Editing a minibinder against an Acidobacteriota cytochrome c

The target was a cytochrome c from an Acidobacteriota bacterium, possibly one domain of a longer protein. Its binding site was largely helical, with polar Q48 and T49 on one stretch, and hydrophobic F145, I148 and L149 next to acidic D143 and D144 on another.

Target sequence: MRVPSVVFMVMLLTAGPARAQEPQVFGDLAEVMRGILFPNSNILFDAQTNNPDDPVEAVEGDSTSERFANIYTGWEALENAAVALVESANLIELPRNCELNEEEAGRIGAPAPVEREDWQQYVAGLRAAGQRAYEWAQARVYDDFDVILMTGDVAEACSNCHGVYRDSYTDPPTPRCTPPAED

Starting binder, 66 residues: MEKISKEEAKELIKDLKERYKKGDDDDVVALFFMILEDDDNGDKYFIIVEVDKNGDASIEVYLLLN

Structure prediction before any mutation:
Amino acid sequence: MRVPSVVFMVMLLTAGPARAQEPQVFGDLAEVMRGILFPNSNILFDAQTNNPDDPVEAVEGDSTSERFANIYTGWEALENAAVALVESANLIELPRNCELNEEEAGRIGAPAPVEREDWQQYVAGLRAAGQRAYEWAQARVYDDFDVILMTGDVAEACSNCHGVYRDSYTDPPTPRCTPPAED
Amino acid sequence: MEKISKEEAKELIKDLKERYKKGDDDDVVALFFMILEDDDNGDKYFIIVEVDKNGDASIEVYLLLN
């Protein structure tokens, strides 16, 4: 009577391989922009005036962040910042809320229209800019024009999406994540 | 519009970065550069941006030569 036990064990084992999970949306779009994209883009832009080959000076202070500020520096910090951009493209593919704060009452954010072709094209542009920044950092070769071109690619990716989907202060105001009017 | 060679632009970048890091101009709080291309004719523009303590930008634009 061993066949029934083997069949039961096989059925339990085969139930496990279906492990794909839907990604969870935790933060809203502004939190992803402010917490991840903004600080990491600034790390990349800093490379125009702070050559990663140069020695890093110690940061003095009593806080945890000050004591650990110089652990990951130079080319590694730039590489990590580029990874943050690429992974953030994956985060903004997901339908995040575009809520307004209380100070902007009267302007209502829309849910991120992630199904639109233009949204998907802007996300792909961000991913591509992050990938090029990553390749630039991995090369470990500093050239004044190459860093300007790299940061230009990042800035263009940001501006393309922001030109359509950032909120406006016109009258009437355009809420965040509002799709362009159709012709 | 003023024209600049790649060699002249690299030298200018080095000079501006050096002055910026030394703090020779206390009013300048940010320095960055841009290279933009006209999609239609392929002309490239070298752009210098300096931001002062009040948040006002000073912008210089050159036609970047090959």
């Amino acid at each position: 009577m061993r066949v029934p036990s083997v069949v039961f064990m096989v059925m339990l084992l085969t139930a496990g391989p279906a492990r794909a999970q839907e990604p969870q949306v935790f933060g809203d779009l502004a939190e992803v922009m402010r917490g991840i994209l903004f600080p990491n883009s600034n790390i990349l832009f800093d490379a125009q005036t702070n050559n990663p080959d140069d020695p890093v000076e110690a940061v003095e202070g009593d806080s945890t962040s000050e004591r650990f500020a110089n652990i990951y520096t130079g080319w590694e910090a730039l590489e990590n910042a580029a990874v943050a951009l690429v992974e953030s493209a994956n985060l903004i593919e997901l339908p995040r809320n575009c809520e307004l704060n209380e100070e902007e009452a009267g302007r209502i954010g829309a849910p991120a229209p992630v199904e639109r072709e233009d949204w998907q094209q802007y996300v792909a542009g961000l991913r591509a800019a992050g990938q090029r920044a990553y390749e630039w950092a991995q090369a470990r070769v500093y050239d004044d024009f190459d860093v300007i071109l790299m940061t230009g690619d990042v800035a263009e990716a940001c501006s393309n999406c922001h030109g359509v989907y950032r909120d406006s202060y016109t009258d009437p105001p355009t809420p965040r994540c509002t799709p362009p009017a159709e012709d | 519009m003023e024209k600049i060679s790649k060699e002249e632009a690299k030298e200018l970048i080095k000079d501006l970065k050096e002055r910026y890091k030394k703090g020779d101009d206390d009013d300048v709080v940010a320095l960055f550069f841009m290279i933009l291309e006209d999609d239609d004719n392929g002309d490239k523009y070298f752009i210098i941006v300096e931001v002062d303590k009040n948040g006002d930008a000073s912008i210089e634009v050159y036609l970047l030569l090959n």

The binder approached this site with its first helix and first strand. Each step edited the template, meaning the best design up to that point, and was compared with it. All structures and outcomes here were computed by modelling, and none was measured in an assay.

1. The K10R/F33I/I35W variant was predicted to be a far weaker binder than the template. In the starting design, binder K10 on the first helix paired with target D143 and lay against F145. On the first strand, F33 touched target Q48 and I148, and I35 sat among F145, I148 and L149. The variant could not be placed reliably on the target. Removing one ring and adding a larger one nearby may have spoiled the strand's fit, but the edits were not separated. The template was unchanged.

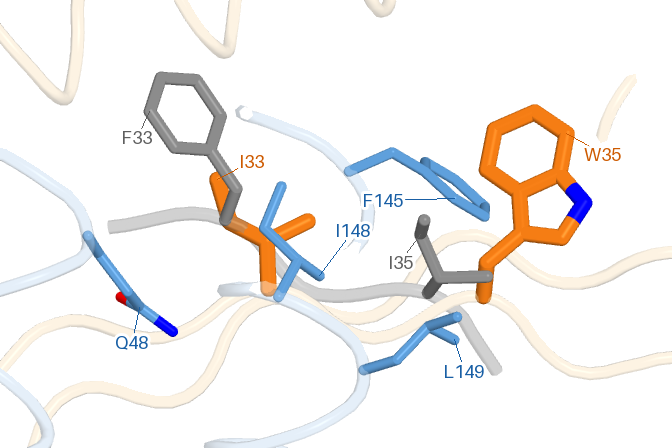
Binder edits I35W and F33I beside target Q48, F145, I148 and L149, with old side chains in gray, new ones in orange and target residues in blue. Throughout, dashed lines are the polar contacts of just the one model drawn; the text goes by what most predictions agree on, which may be fewer bonds.

2. K10R/Y20W/F32W likely favored complex formation in the model. On the helix, R10 kept the lysine's salt bridge to target D143 and its contact with F145, while W20 rested on target T49 as the tyrosine had. The clearest change was on the first strand, where F32 had only grazed target Q48 but W32 lay against F45, Q48 and T151. The broader indole ring plausibly covered more surface, although the gain belonged to the three edits together. This variant became the template.

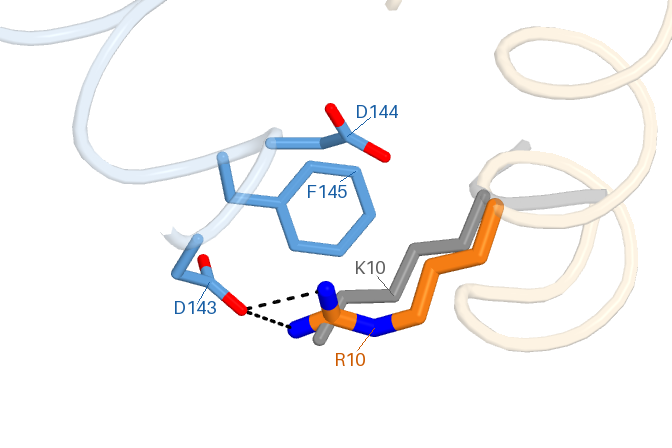
Binder edit K10R with target D143, D144 and F145.

3. Predicted affinity for the target after E18R was essentially unchanged. Binder position 18 lay on the first helix, and neither glutamate nor arginine made a lasting contact with the target. Reversing a charge apparently mattered little where it had no partner, even with acidic residues in the site. The edit was not kept.

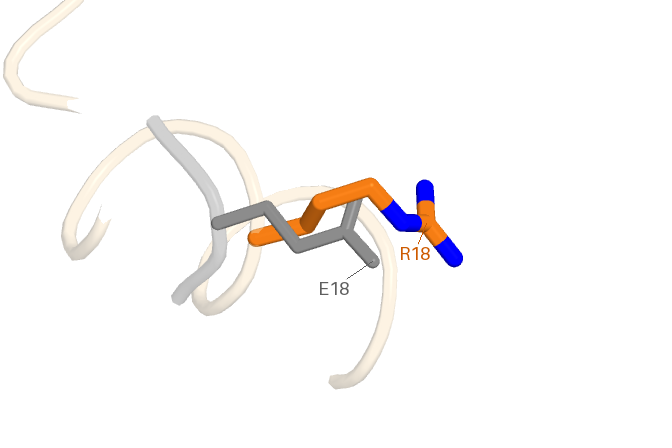
Binder edit E18R, with no target residue near enough to be drawn.

4. F33S was flagged in the model as probably far looser than the template. On the binder's first strand, F33 had made a backbone hydrogen bond to target Q48 and nestled against Q48 and I148. With serine, no dependable bound arrangement emerged. Serine has the same backbone groups, so this single edit suggested that the phenyl ring was needed, either to cover the target or to hold the strand in position. F33 stayed.

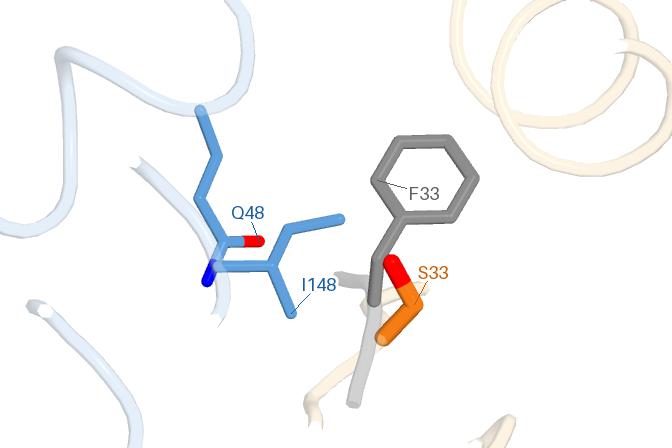
Binder edit F33S with target Q48 and I148.

5. For W32L, the computed change in binding was a decrease. Leucine on the binder's strand still reached target F45, but it gave up the tryptophan's contacts with Q48 and T151. Hydrophobic character alone seemed insufficient here, and the span of the indole probably mattered. This supported a role for W32 in the gain at step 2, without measuring it against the original phenylalanine. The template kept W32.

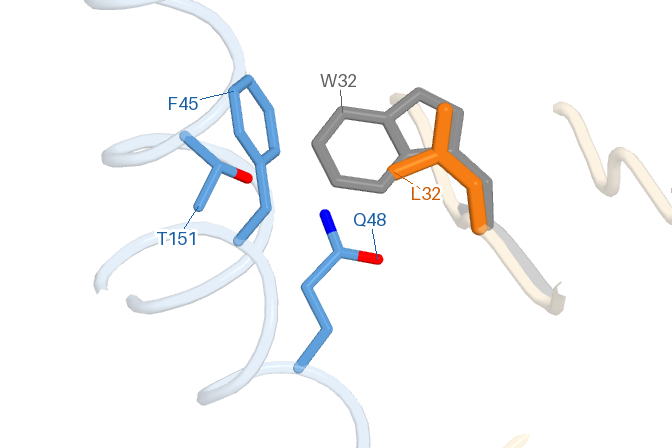
Binder edit W32L with target F45, Q48 and T151.

6. The I13S/K17Q/L31F variant came out as a much weaker binder in the prediction. In the template, helix residue I13 lay against target D144 and F145, and strand residue L31 touched T49. Binder K17 linked both stretches of the site, forming a salt bridge with D144, hydrogen bonding to Y142 and the Q48 backbone, and leaning on T49. The variant's position on the target was uncertain. Serine offers little nonpolar surface and glutamine has no charge, so either could have contributed, as could the bulkier F31. None was carried forward.

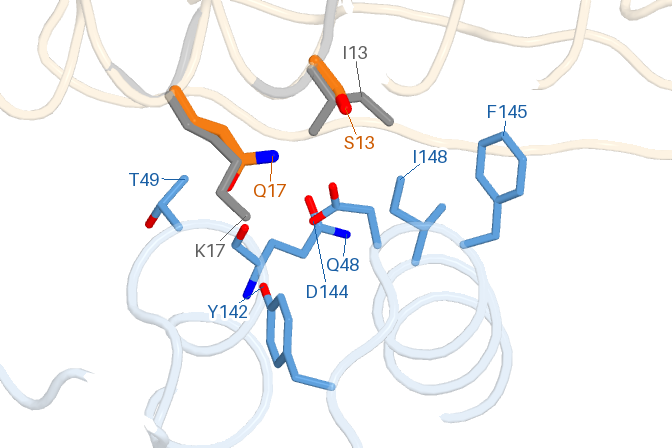
Binder edits K17Q and I13S, with the variant laid onto the earlier design's pose, beside target Q48, T49, Y142, D144, F145 and I148.

7. A9N/K17T/I35S likely disfavored complex formation, by a wide computed margin. Binder A9 on the helix and I35 on the strand had both bordered the ring of target F145. The edits made these positions polar and replaced K17 with a short, neutral residue unable to form a salt bridge with target D144. No convincing complex was obtained, so damage to the hydrophobic patch could not be told apart from loss of the charge. The template stood.

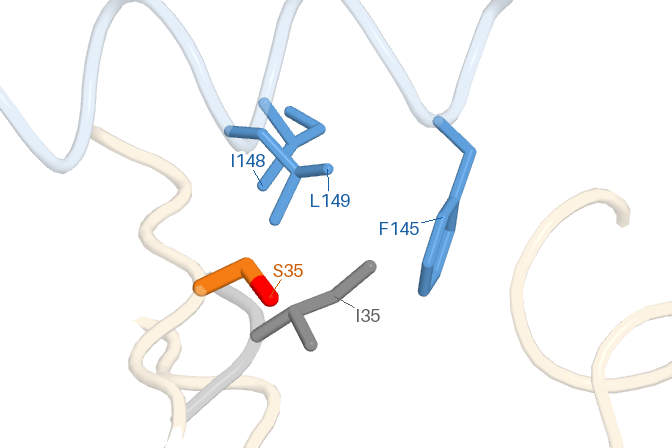
Binder edit I35S with target F145, I148 and L149.

8. Modelled affinity after A9Y/I13L/F33Y was greatly reduced. Binder A9 and I13 had met target F145 from successive helical turns, and F33 had covered I148 from the strand. The model could not settle on a binding mode for the variant. Tyrosine may have been too large for the space alanine occupied, while the other edits moved a branch point and added a hydroxyl. Those two looked conservative, but this combination could not show whether they were tolerated. The variant was dropped.

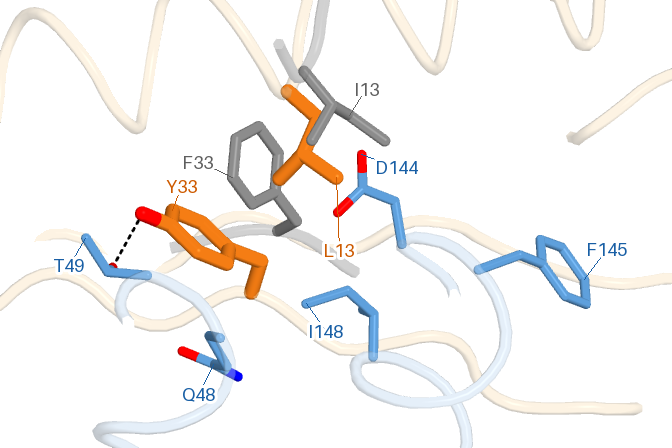
Binder edits F33Y and I13L with target Q48, T49, D144, F145 and I148.

9. R10Y/I13G/I35V was flagged as probably much looser in the predicted complex. All three binder positions had touched target F145, and R10 had also paired with D143. The edits removed that positive charge, stripped the side chain from position 13 and shortened the one at 35. Glycine also tends to destabilize helices. With no trustworthy placement to inspect, a loosened fit around F145 remained an inference. The template was retained.

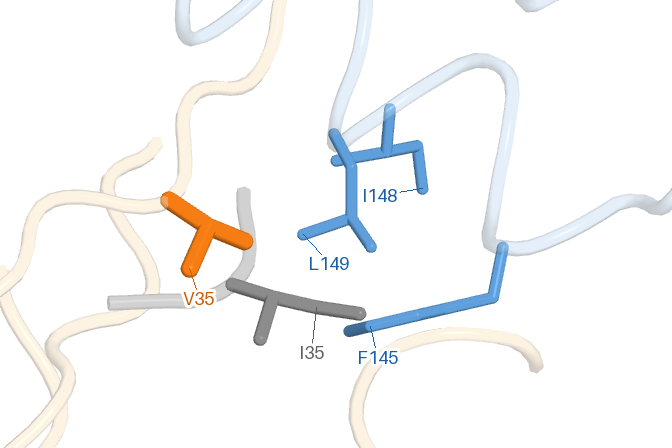
Binder edit I35V with target F145, I148 and L149.

10. With I13S/K17F/F46L, computed binding fell sharply. Binder I13 and K17 had both contacted target D144, whereas F46, on the second strand, had only brushed I148. The variant had no well-defined place on the target. Phenylalanine could supply neither the salt bridge nor the side-chain hydrogen bonds of K17. As in step 6, however, I13S accompanied the loss of the lysine, and their effects stayed entangled. These edits were discarded.

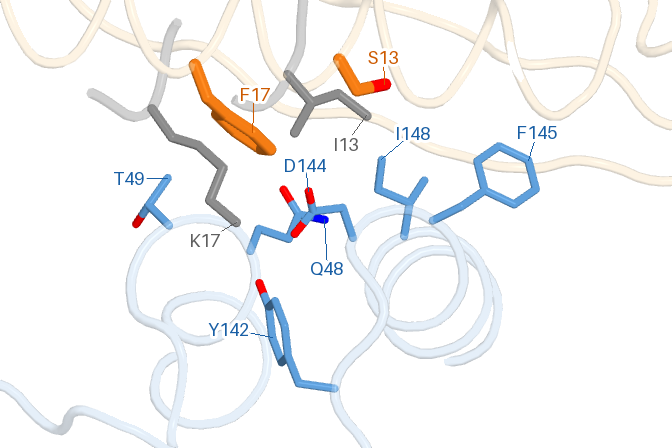
Binder edits K17F and I13S with target Q48, T49, Y142, D144, F145 and I148.

11. The R10P/I13L/F46Y variant was expected to bind far more weakly than the template. Proline removed the charge that had faced target D143 and, lacking a backbone NH, may have distorted the binder helix beside F145. The prediction gave no reliable contacts for comparison. It therefore said little about leucine at position 13 or tyrosine at position 46, on the edge of the interface. The template remained as it was.

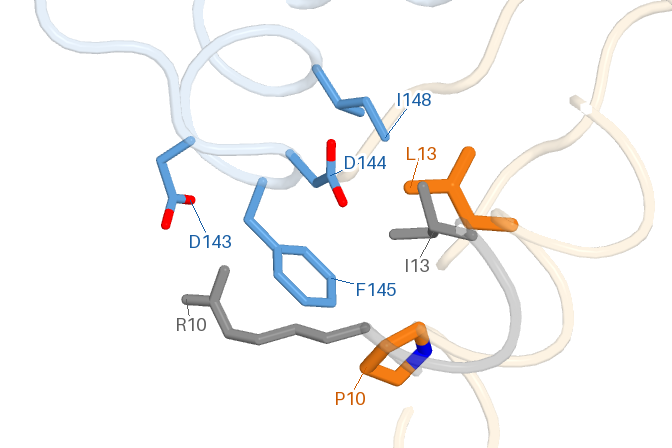
Binder edits I13L and R10P with target D143, D144, F145 and I148.

12. A9E/R10M/W32F likely worked strongly against complex formation, according to the model. The binder helix gained a negative charge next to target F145 and lost the positive one that had paired with D143, an unpromising exchange near an acidic patch. On the strand, position 32 reverted to phenylalanine, which had scarcely reached the target in the starting design. The bound geometry was unresolved, and no single edit could be blamed. None was adopted.

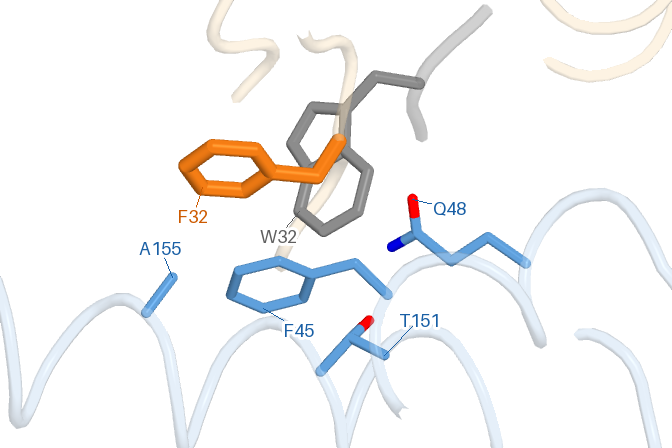
Binder edit W32F with target F45, Q48, T151 and A155.

13. Predicted affinity after R10N was sharply reduced. Asparagine on the binder helix still touched target F145, but the salt bridge to D143 was gone. This single edit suggested that position 10 needed a long, positively charged side chain. That reading fitted lysine and arginine both making the bridge, and the poor predictions for the combinations containing tyrosine, proline or methionine there. R10 stayed.

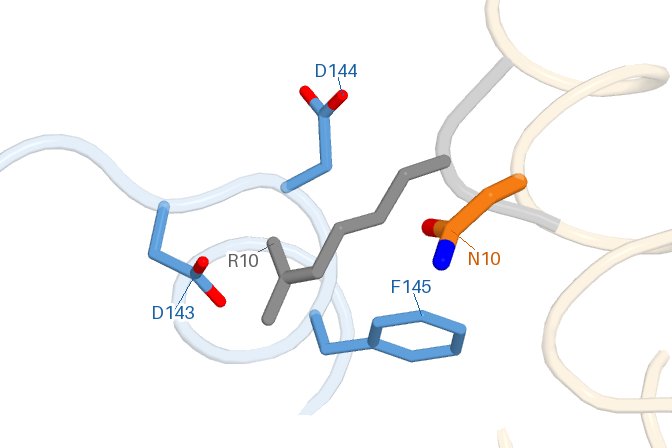
Binder edit R10N with target D143, D144 and F145.

14. M34Q was flagged by the modelling as probably tighter than the template. Methionine on the binder's first strand had only skimmed target I148, and glutamine lightly touched both I148 and G152. A polar amide may have suited this marginal position better, but such faint contacts did not really explain the gain. The variant became the template, carrying the step 2 edits with it.

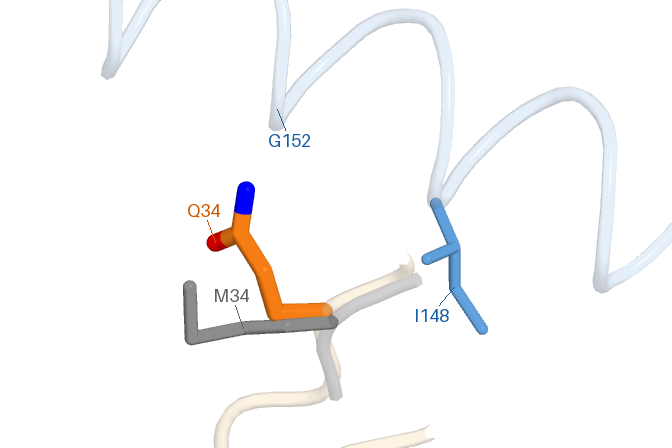
Binder edit M34Q with target I148 and G152.

15. For K14Q/L16T/D25F, computed binding increased. On the binder helix, K14 had made no persistent contact, whereas Q14 hydrogen bonded to target D144. Neither helix position 16 nor loop position 25 engaged the target steadily, before or after. Elsewhere, binder K21 gained a salt bridge to target D54, and K17 lost its hydrogen bond to the Q48 backbone. The new polar contacts could account for the improvement, though no edit was tested alone. All three entered the template.

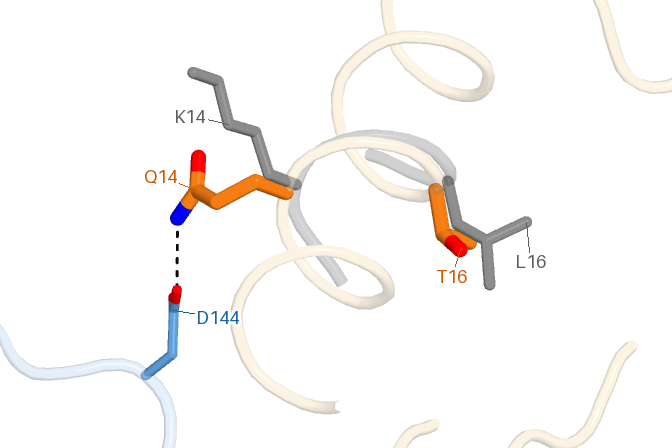
Binder edits K14Q and L16T with target D144.

16. The K17H/W32Q/F46A variant was a far weaker binder than the template in the prediction. Binder K17 had engaged target T49, Y142 and D144, while W32 by now spread across F45, Q48, T151 and A155. Histidine is shorter than lysine and mostly neutral, and glutamine lacks the indole's flat surface. Alanine at 46 removed a ring that hardly met the target but may have supported the fold. The variant could not be positioned with confidence, leaving the causes unseparated, and it was set aside.

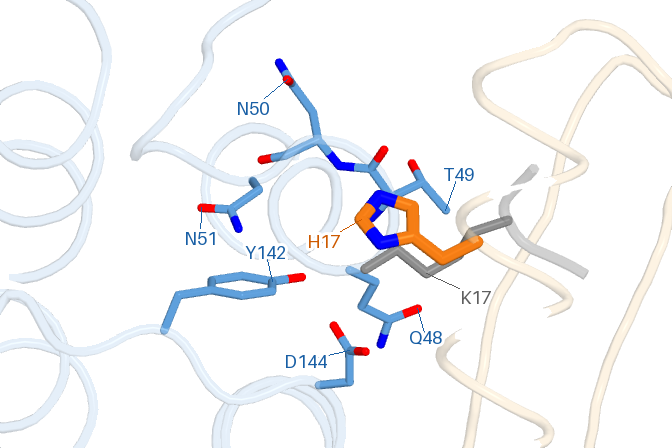
Binder edit K17H with target Q48, T49, N50, N51, Y142 and D144.

The best design overall was the template from step 15, carrying K10R/K14Q/L16T/Y20W/D25F/F32W/M34Q. It was predicted to bind far better than the start, and its interface was modelled with confidence.

Final binder: MEKISKEEARELIQDTKERWKKGDFDDVVALWFQILEDDDNGDKYFIIVEVDKNGDASIEVYLLLN

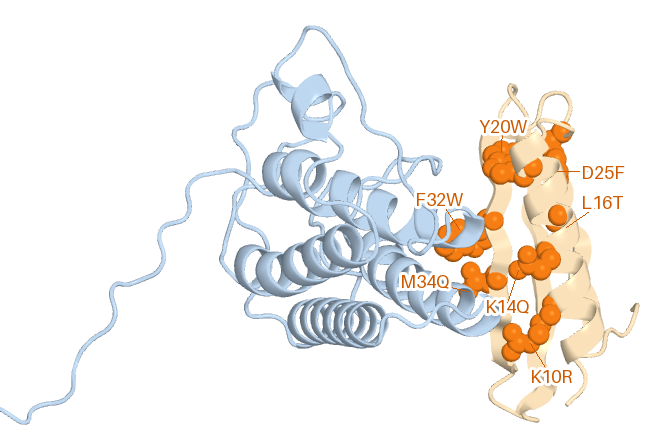
The whole final complex, with the target in pale blue, the binder in pale orange and side chains that differ from the start as orange spheres.

For this target, the predictions favored a close nonpolar fit around F145 and I148, bordered by charged and polar contacts. Single edits gave the clearest evidence, supporting a long cation at binder position 10 for target D143, phenylalanine at 33 against Q48 and I148, and tryptophan at 32 across F45, Q48 and T151. They also favored glutamine over methionine at 34, for reasons that stayed unclear.

Combined edits gave less direct support for a small alanine at binder position 9, isoleucines at 13 and 35 around target F145, and lysine at 17 for Y142 and D144. The best model also placed binder K6 on target F145, Q14 at D144, W20 on T49 and K21 at D54. The predictions argued against removing the positive charge at binder position 10 or 17, shrinking the aromatic side chains at 32 or 33, and reshaping several of the residues around target F145 and I148 at once.